# Minibinder substitutions against a halobacterial superoxide dismutase

The target is superoxide dismutase from Halobacteria, possibly a single domain of it.

Target sequence: MNDENKATPLPAASRRSFLQATGVTAGLVGIGAPTAIADTNDEAATTTMTYELPPLPYEYDALEPSIDARIMELHHDKHHQGYVDGANAALESLAEMRQSGNFDDVKSVKRDLSFNLSGHVNHSVFWQNMSPDGGGEPDGTLADAIDEHFGSFDGFKQDFSAAAKNVEGSGWGMLVYDHVADKPIVIQAENHNDIGVQGSTPLLVLDVWEHAYYLQYENSRGEYVDNFWNVVNWDDVAERYEVAREANVFGEC

Starting binder: QEPFDLEKKKDEVFKAIKKAYENGQHDQVEEILEDFEDKLGDYTITEEQAERAENFMQLLEDYFLE

Predicted structure:
Amino acid sequence: MNDENKATPLPAASRRSFLQATGVTAGLVGIGAPTAIADTNDEAATTTMTYELPPLPYEYDALEPSIDARIMELHHDKHHQGYVDGANAALESLAEMRQSGNFDDVKSVKRDLSFNLSGHVNHSVFWQNMSPDGGGEPDGTLADAIDEHFGSFDGFKQDFSAAAKNVEGSGWGMLVYDHVADKPIVIQAENHNDIGVQGSTPLLVLDVWEHAYYLQYENSRGEYVDNFWNVVNWDDVAERYEVAREANVFGEC
Amino acid sequence: QEPFDLEKKKDEVFKAIKKAYENGQHDQVEEILEDFEDKLGDYTITEEQAERAENFMQLLEDYFLE
């Protein structure tokens, strides 16, 4: 558990070695070693995990110069894989708790599930939200909805960019479909799973964790956010919008 | 207590590690990262600063020590 707000010096134990060996101490599974990958051995035959790392829909260098190939490789192959592993491990632990009746660790395991599954969801959307042929503006019903609810595409873009740039620490700027009001809204997430909005579906997500940009942009998060618009896959966003707005999640009262 | 500017320290460490890495000096990369971790112990830092420092150190390990 990474709860070290004790107004004390950084703990004496080597966090670097611990993080590399275990992958997570406080729900930071996305940067750990993949030693907990459930089944990469042919001898174990066809074991299926609940969650799997989706392939990138393009080559690692396809989004250059907006996002360097090295970032894409690490971010997808290491960080996202870590979230997949952590989410699967949490589900397995919870199943064992149900079998034994011993829920002593339920709080920490539920926090692990929340963090890792949200990380898996957001990164899965993120890869599809981008394209080497991306950029420009939406058209069709998504463009109409953006005009209606944000005033204009430029108004939306400013709203979204401000949300992403102003995330406190690690997190996301997000366009989501609000199923309660049946409209798109812009929100933030901290980490992957904090300050989000229940009852919403991600449409466009921008990762502003430093692992998403620091190796290329350093402390210039703003420049990273500005360059993101060059690679947005508006076809994917529009498809997610159509699916979300047709869902009858809350029914009529 | 000394004032602590985590963002300035991250910038200094990143630039130093990147330069050492590009020059093939992998032992120096590891030494710079260890020195950063040790020197954080000289400050009183918040839980948020500790979390950000941990994430940053792990990022540097993943990029430069793999």

All structures and outcomes here are model predictions, and none has been tested experimentally.

## Phenylalanine 14 to lysine, glutamate 30 to leucine, tyrosine 43 to glycine, isoleucine 45 to valine

In short, this candidate is predicted to be far worse than the starting binder, which remains the current lead. Phe14, on the binder's first helix, originally rests against target Tyr214, Leu215 and Glu218, while the other substituted residues make no steady contact. The candidate cannot be placed reliably. Losing the ring is a plausible cause, though the other substitutions could disturb the fold.

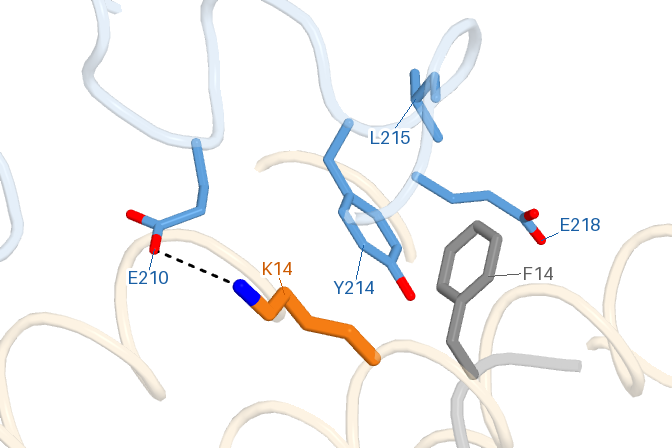
Phenylalanine 14 to lysine near target Tyr214, Leu215 and Glu218, with the old side chain gray, the new one orange and target residues blue. The close-ups each come from a single predicted structure, whose polar contacts are dashed; a bond that most other predictions lack is treated as absent in the text.

## Glutamate 47 to glutamine, glutamate 61 to phenylalanine

With these third-helix substitutions, the binder is expected to bind about as before, and neither is kept. Binder Glu61 pairs with target Arg16 and touches Gln20, whereas Phe61 lies against Arg16 and Leu19. Gln47 only grazes the target. As the pose shifts, binder Glu34 gains a salt bridge to target Arg15, perhaps offsetting the lost one.

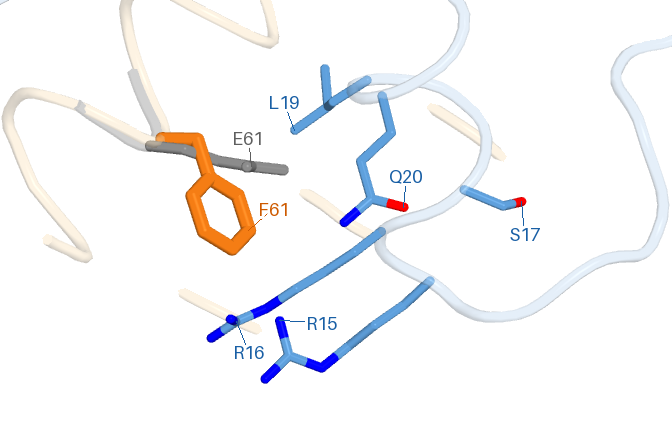
Glutamate 61 to phenylalanine near target Arg16, Leu19 and Gln20.

## Aspartate 11 to histidine, tyrosine 63 to leucine

Predicted affinity rises sharply, and this candidate becomes the current lead. On the first helix, Asp11 sits unfavorably close to the like charge of target Glu218. His11 instead hydrogen-bonds to that glutamate and also touches Asn219. On the third helix, Leu63 keeps the tyrosine's contacts with target Leu74 and Leu215 but leaves Arg70, which gains a backbone hydrogen bond with binder Asp62 in the shifted pose. Relieving the repulsion probably helps, although neither substitution is tried alone.

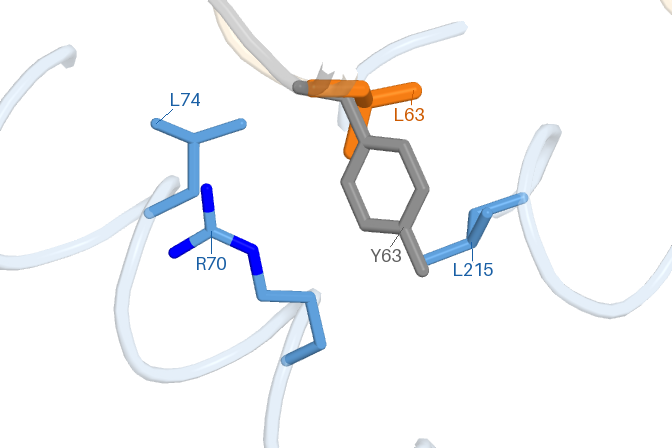
Tyrosine 63 to leucine near target Arg70, Leu74 and Leu215, with the old binder laid onto the new pose.

## Lysine 10 to arginine, glutamate 51 to arginine

Against the target, this candidate is predicted to perform far worse than the current lead and is dropped. Binder Arg10 preserves the lysine's salt bridge to target Glu210, and position 51 merely brushes target Asn191 either way. The pose shifts, adding some contacts but costing binder Asp62 its hold on target Arg70 and Leu74. These changes do not clearly explain so large a decline.

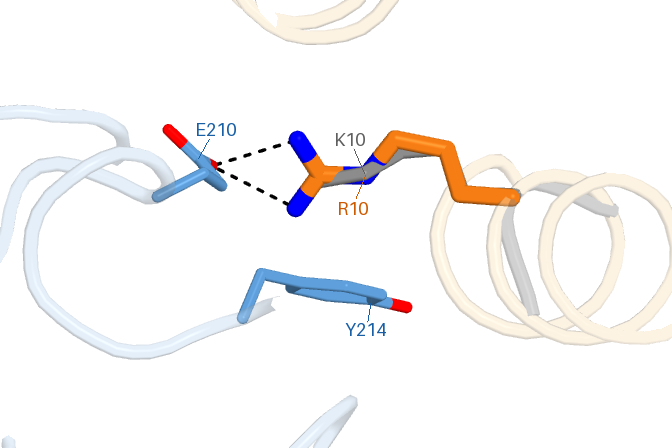
Lysine 10 to arginine near target Glu210 and Tyr214, with the old binder laid onto the new pose.

## Arginine 52 to serine, leucine 59 to arginine

The predicted verdict is far worse, so the current lead stands. On the binder's third helix, Arg52 lies against target Gly169 and Leu59 against Glu210 and His211. No dependable pose emerges for the candidate. Serine may be too short to replace the arginine, and a long, charged side chain may fit poorly in the leucine's place.

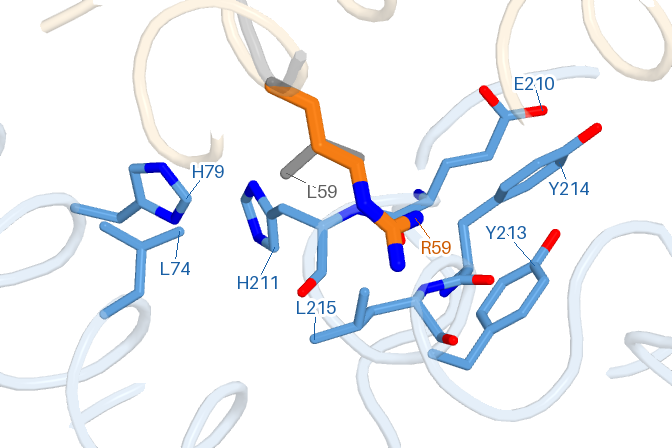
Leucine 59 to arginine near target Glu210, His211, Tyr214 and Leu215, with the variant laid onto the earlier pose.

## Phenylalanine 56 to leucine, phenylalanine 64 to tyrosine

The binder is now expected to bind much less readily, and both substitutions are discarded. In the current lead, third-helix Phe56 rests on target Tyr214, while Phe64 only skims Leu215. The candidate's placement is uncertain. Leucine stays hydrophobic but lacks a flat aromatic face, which may matter beside the tyrosine. A cost from the added hydroxyl at 64 cannot be excluded.

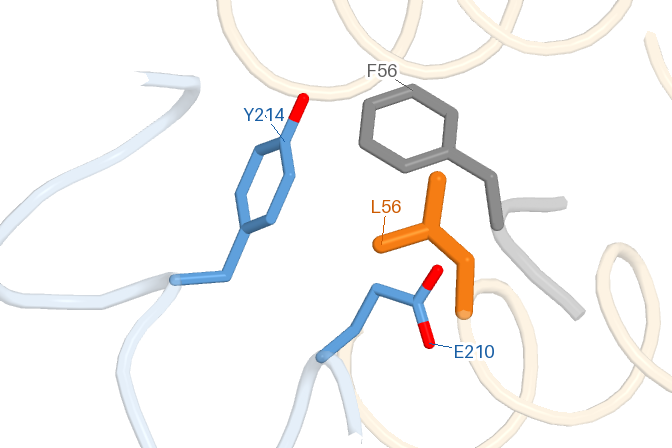
Phenylalanine 56 to leucine near target Glu210 and Tyr214.

## Lysine 10 to leucine, lysine 15 to arginine, asparagine 55 to aspartate, leucine 63 to histidine

Computed affinity increases, making this candidate the current lead. Binder Asn55 is only marginally in contact, but Asp55 hydrogen-bonds to target His79 and His211 and sits against Trp209. A carboxylate is a good acceptor for histidine's ring hydrogens. Binder Arg15 forms a salt bridge with target Glu218, which the lysine scarcely reaches. His63 trades contact with target Leu74 for a hydrogen bond to Arg70 and keeps Leu215.

Leu10 gives up the salt bridge to target Glu210 but still touches it. In the shifted pose, binder His11 moves its hydrogen bond from target Glu218 to Tyr214. The new polar contacts plausibly drive the gain, but the credit cannot be divided.

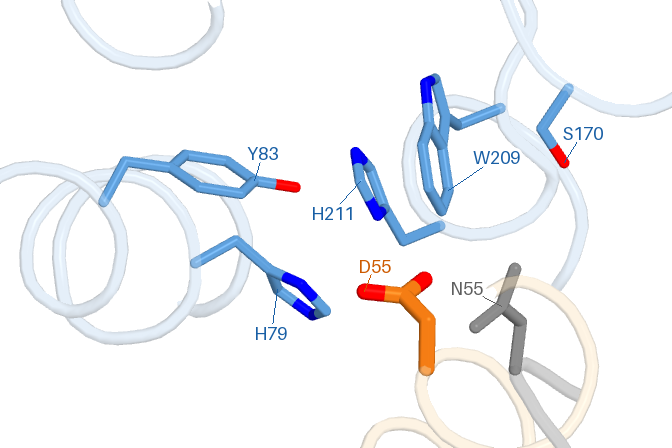
Asparagine 55 to aspartate near target His79, Trp209 and His211.

## Lysine 18 to leucine, aspartate 62 to isoleucine

This candidate is predicted to perform far below the current lead and is set aside. Leu18, on the first helix, cannot form the lysine's salt bridge with target Glu218. Ile62, on the third, hardly reaches target Arg70 and Leu74, losing the aspartate's backbone hydrogen bond to the former and its contact with the latter. The pose shifts, and either loss could contribute.

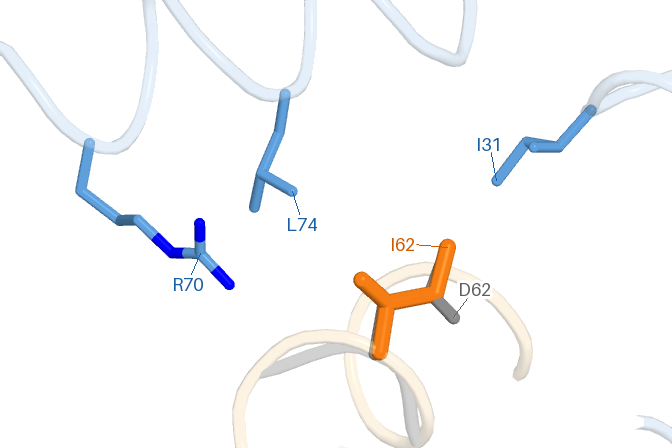
Aspartate 62 to isoleucine near target Arg70 and Leu74, with the old binder laid onto the new pose.

## Phenylalanine 14 to tyrosine, glutamate 51 to aspartate, glutamate 54 to glycine, leucine 59 to phenylalanine

Summed up, the prediction is far worse, and nothing carries forward. Binder Tyr14 keeps target Tyr214 and Glu218 but loses Leu215, and the shorter Asp51 no longer reaches target Phe115. Phe59 adds target Glu210 and Tyr214 to the leucine's partners, yet the pose shifts and binder Arg52 leaves target Gly169. Gly54, like the glutamate, makes no steady contact but may weaken the third helix. Broader contact at one position does not ensure a better fit.

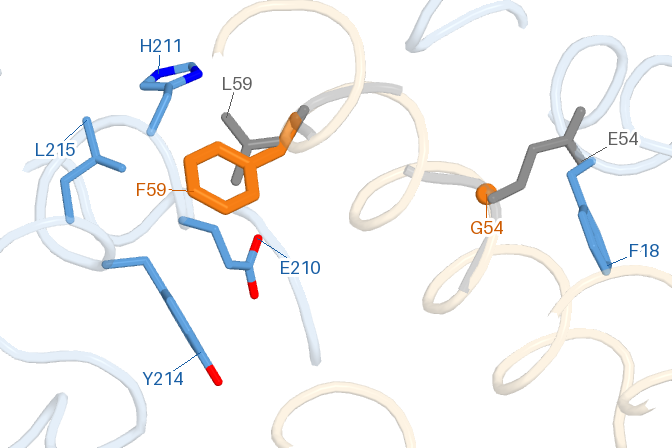
Leucine 59 to phenylalanine and glutamate 54 to glycine, with target Phe18, Glu210, His211, Tyr214 and Leu215 and the old binder laid onto the new pose.

## Alanine 50 to asparagine, arginine 52 to aspartate, glutamate 54 to isoleucine, leucine 59 to methionine

The binder is modelled as binding much less readily, leaving the current lead unchanged. Binder Asp52 hydrogen-bonds to target Ser170 but forfeits the arginine's contact with Gly169 and salt bridge to Glu210. In the shifted pose, Ile54 reaches target Phe18, Met59 adds Tyr214, and Asn50 stays clear of the target. Reversing the charge at 52 may cost more than these additions return.

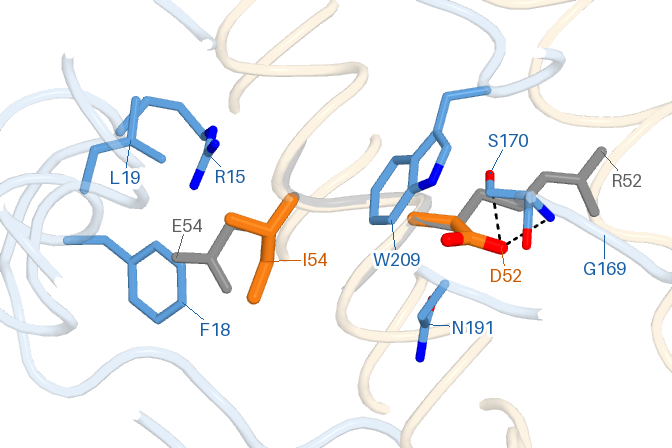
Arginine 52 to aspartate and glutamate 54 to isoleucine near target Phe18, Gly169 and Ser170, with the old binder laid onto the new pose.

## Arginine 52 to leucine, aspartate 55 to glutamine

Predicted affinity falls steeply, and the candidate is dropped. It has no trustworthy pose, so any explanation rests on the current lead. Binder Leu52 cannot pair with target Glu210 as arginine does. Gln55 is longer than aspartate and uncharged, so it may miss the hydrogen bonds to target His79 and His211.

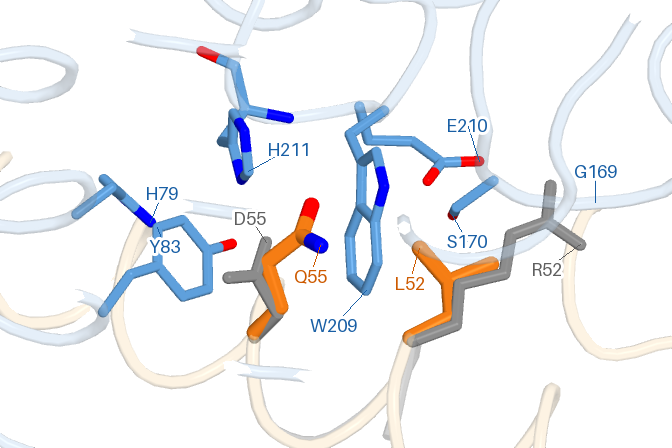
Aspartate 55 to glutamine and arginine 52 to leucine near target His79, Gly169, Glu210 and His211, with the variant laid onto the earlier pose.

## Phenylalanine 14 to leucine, phenylalanine 56 to isoleucine

Against the target, this candidate is expected to perform far worse, and the current lead stays. Both binder rings meet target Tyr214, with Phe14 also touching Leu215 and Glu218, and Phe56 touching Glu210. With smaller aliphatic side chains, no convincing complex emerges. Hydrophobic character alone seems insufficient in at least one of these positions.

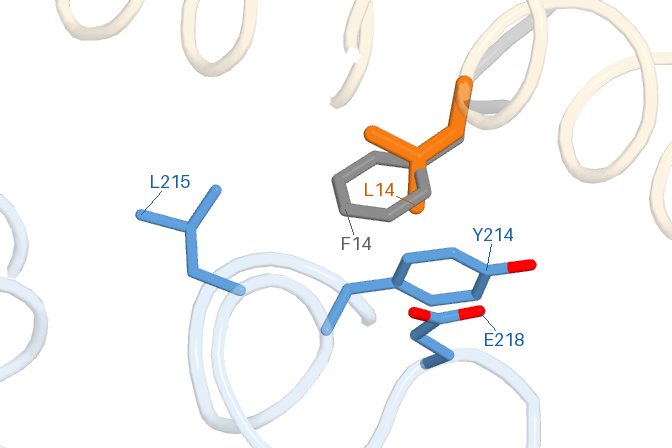
Phenylalanine 14 to leucine near target Tyr214, Leu215 and Glu218, with the variant laid onto the earlier pose.

## Phenylalanine 14 to glutamate, leucine 59 to methionine

In brief, the prediction is far worse, and neither substitution is retained. The candidate lacks a reliable placement. Binder Glu14 would replace the ring with a negative charge beside target Glu218. Methionine is a milder change for Leu59, which touches target His211 and Leu215, so the glutamate is the likelier, though unproven, cause.

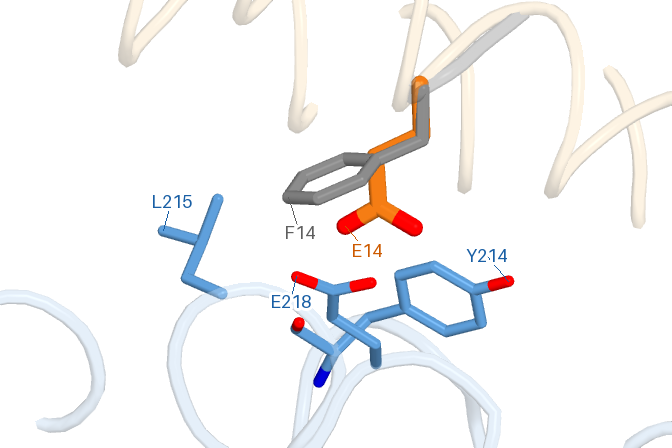
Phenylalanine 14 to glutamate near target Tyr214, Leu215 and Glu218, with the variant laid onto the earlier pose.

## Proline 3 to alanine, leucine 10 to phenylalanine, glutamate 12 to isoleucine, glutamate 54 to aspartate

With these substitutions, the binder is predicted to bind much less readily, and the current lead holds. Binder Phe10 still touches target Glu210, Asp54 picks up target Phe18, and positions 3 and 12 remain out of steady contact. However, the pose shifts: binder His11 loses its links to target Tyr214 and Asn219, and Lys18 its salt bridge to Glu218. The bulkier residue at 10 may displace the first helix.

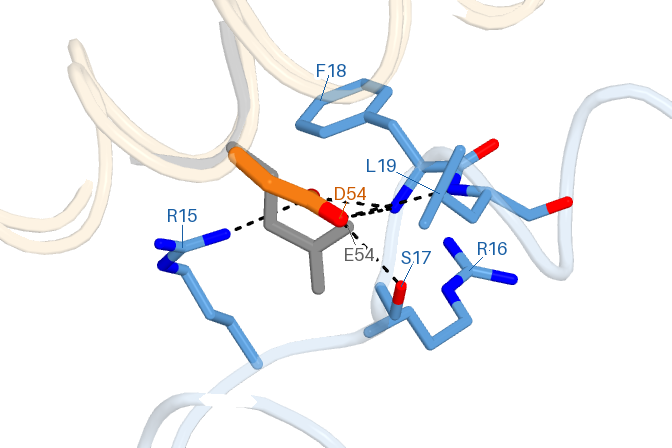
Glutamate 54 to aspartate near target Arg15, Phe18 and Leu19, with the old binder laid onto the new pose.

## Arginine 15 to alanine, alanine 50 to threonine, aspartate 55 to serine, aspartate 62 to glutamate

Computed affinity decreases, plainly though not drastically, and the candidate is not kept. Binder Ala15 loses the salt bridge to target Glu218. Ser55 retains target Trp209 and the hydrogen bond to His211, but not the one to His79. In the shifted pose, Glu62 keeps the aspartate's contacts and adds a salt bridge to target Lys78, while Thr50 just grazes Leu19. The added bridge apparently does not cover the losses.

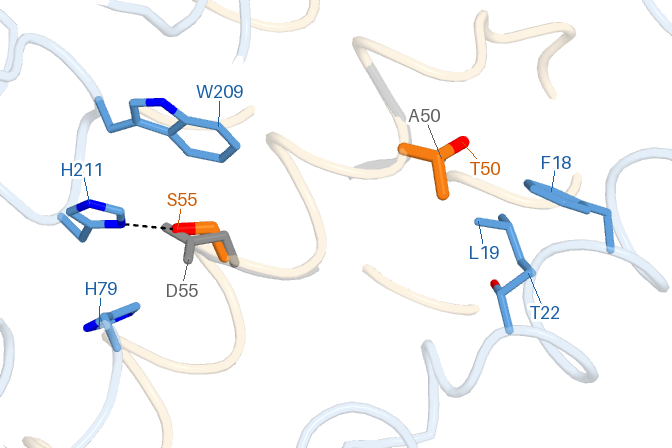
Aspartate 55 to serine and alanine 50 to threonine near target Leu19, His79, Trp209 and His211, with the old binder laid onto the new pose.

## Leucine 10 to arginine, phenylalanine 14 to tyrosine, glutamate 48 to phenylalanine, aspartate 55 to proline

This candidate is predicted to perform far worse than the current lead and is discarded. Its position on the target is unresolved. Binder Pro55 removes the side chain that bonds to target His79 and His211 and could kink the third helix. Arg10 and Tyr14 alter the first helix where it meets target Glu210 and Tyr214. Any benefit from removing binder Glu48's charge near target Asp194 is hidden.

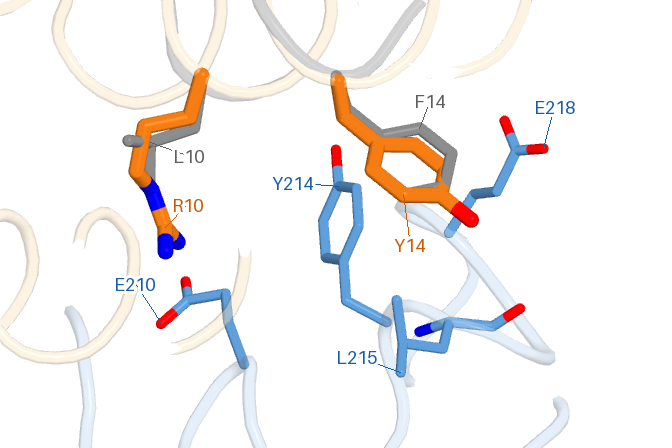
Phenylalanine 14 to tyrosine and leucine 10 to arginine near target Glu210, Tyr214, Leu215 and Glu218, with the variant laid onto the earlier pose.

## Phenylalanine 14 to arginine, histidine 63 to isoleucine

The predicted verdict is far worse, with no well-defined pose, so the current lead remains. Binder Arg14 might pair with target Glu218 but removes the ring from Tyr214 and Leu215. Ile63 cannot make the histidine's side-chain hydrogen bond to target Arg70. Since leucine at 63 appears in an earlier lead, position 14 is the stronger suspect.

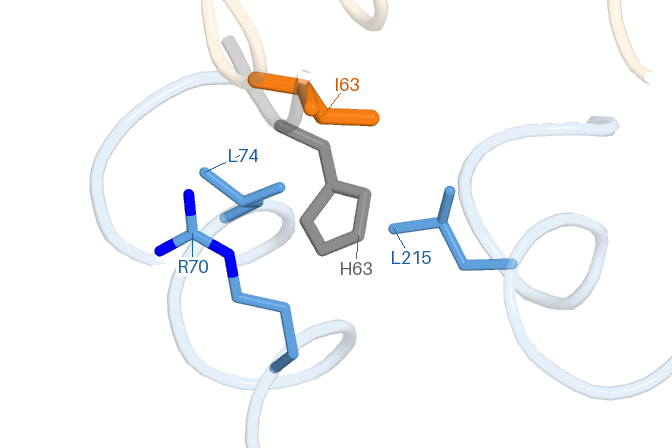
Histidine 63 to isoleucine near target Arg70, Leu74 and Leu215, with the variant laid onto the earlier pose.

## The resulting design and what the target favors

The best design carries Leu10, His11, Arg15, Asp55 and His63. It is predicted to be far better than the starting binder, with a confidently modelled interface.

Final binder: QEPFDLEKKLHEVFRAIKKAYENGQHDQVEEILEDFEDKLGDYTITEEQAERAEDFMQLLEDHFLE

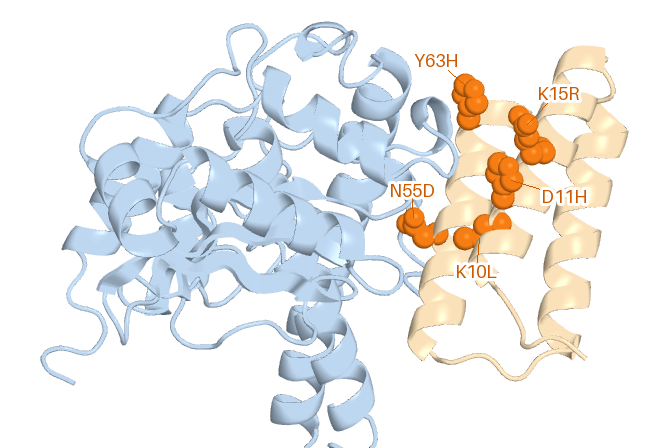
The whole final complex, with the target pale blue, the binder pale orange and side chains that differ from the start as orange spheres.

The predictions favor a hydrophobic center, with binder Phe14 and Phe56 against target Tyr214, and Leu59 against His211 and Leu215. Every candidate replacing one of these fares far worse, although each also carries other substitutions.

Around that center, they favor complementary polar groups. Target Glu218 suits basic residues at binder positions 15 and 18, with histidine rather than an acid at 11. Target Glu210 takes a salt bridge from binder Arg52 and accommodates leucine at 10. A short carboxylate at binder position 55 engages target His79 and His211, while binder Asp62 and His63 hold target Arg70.

The predictions argue against charged or smaller side chains in the hydrophobic center, extra bulk at 10 or 59, and glycine or proline within the third helix. They also discourage giving up these polar links for peripheral contacts near target Phe18 and Leu19.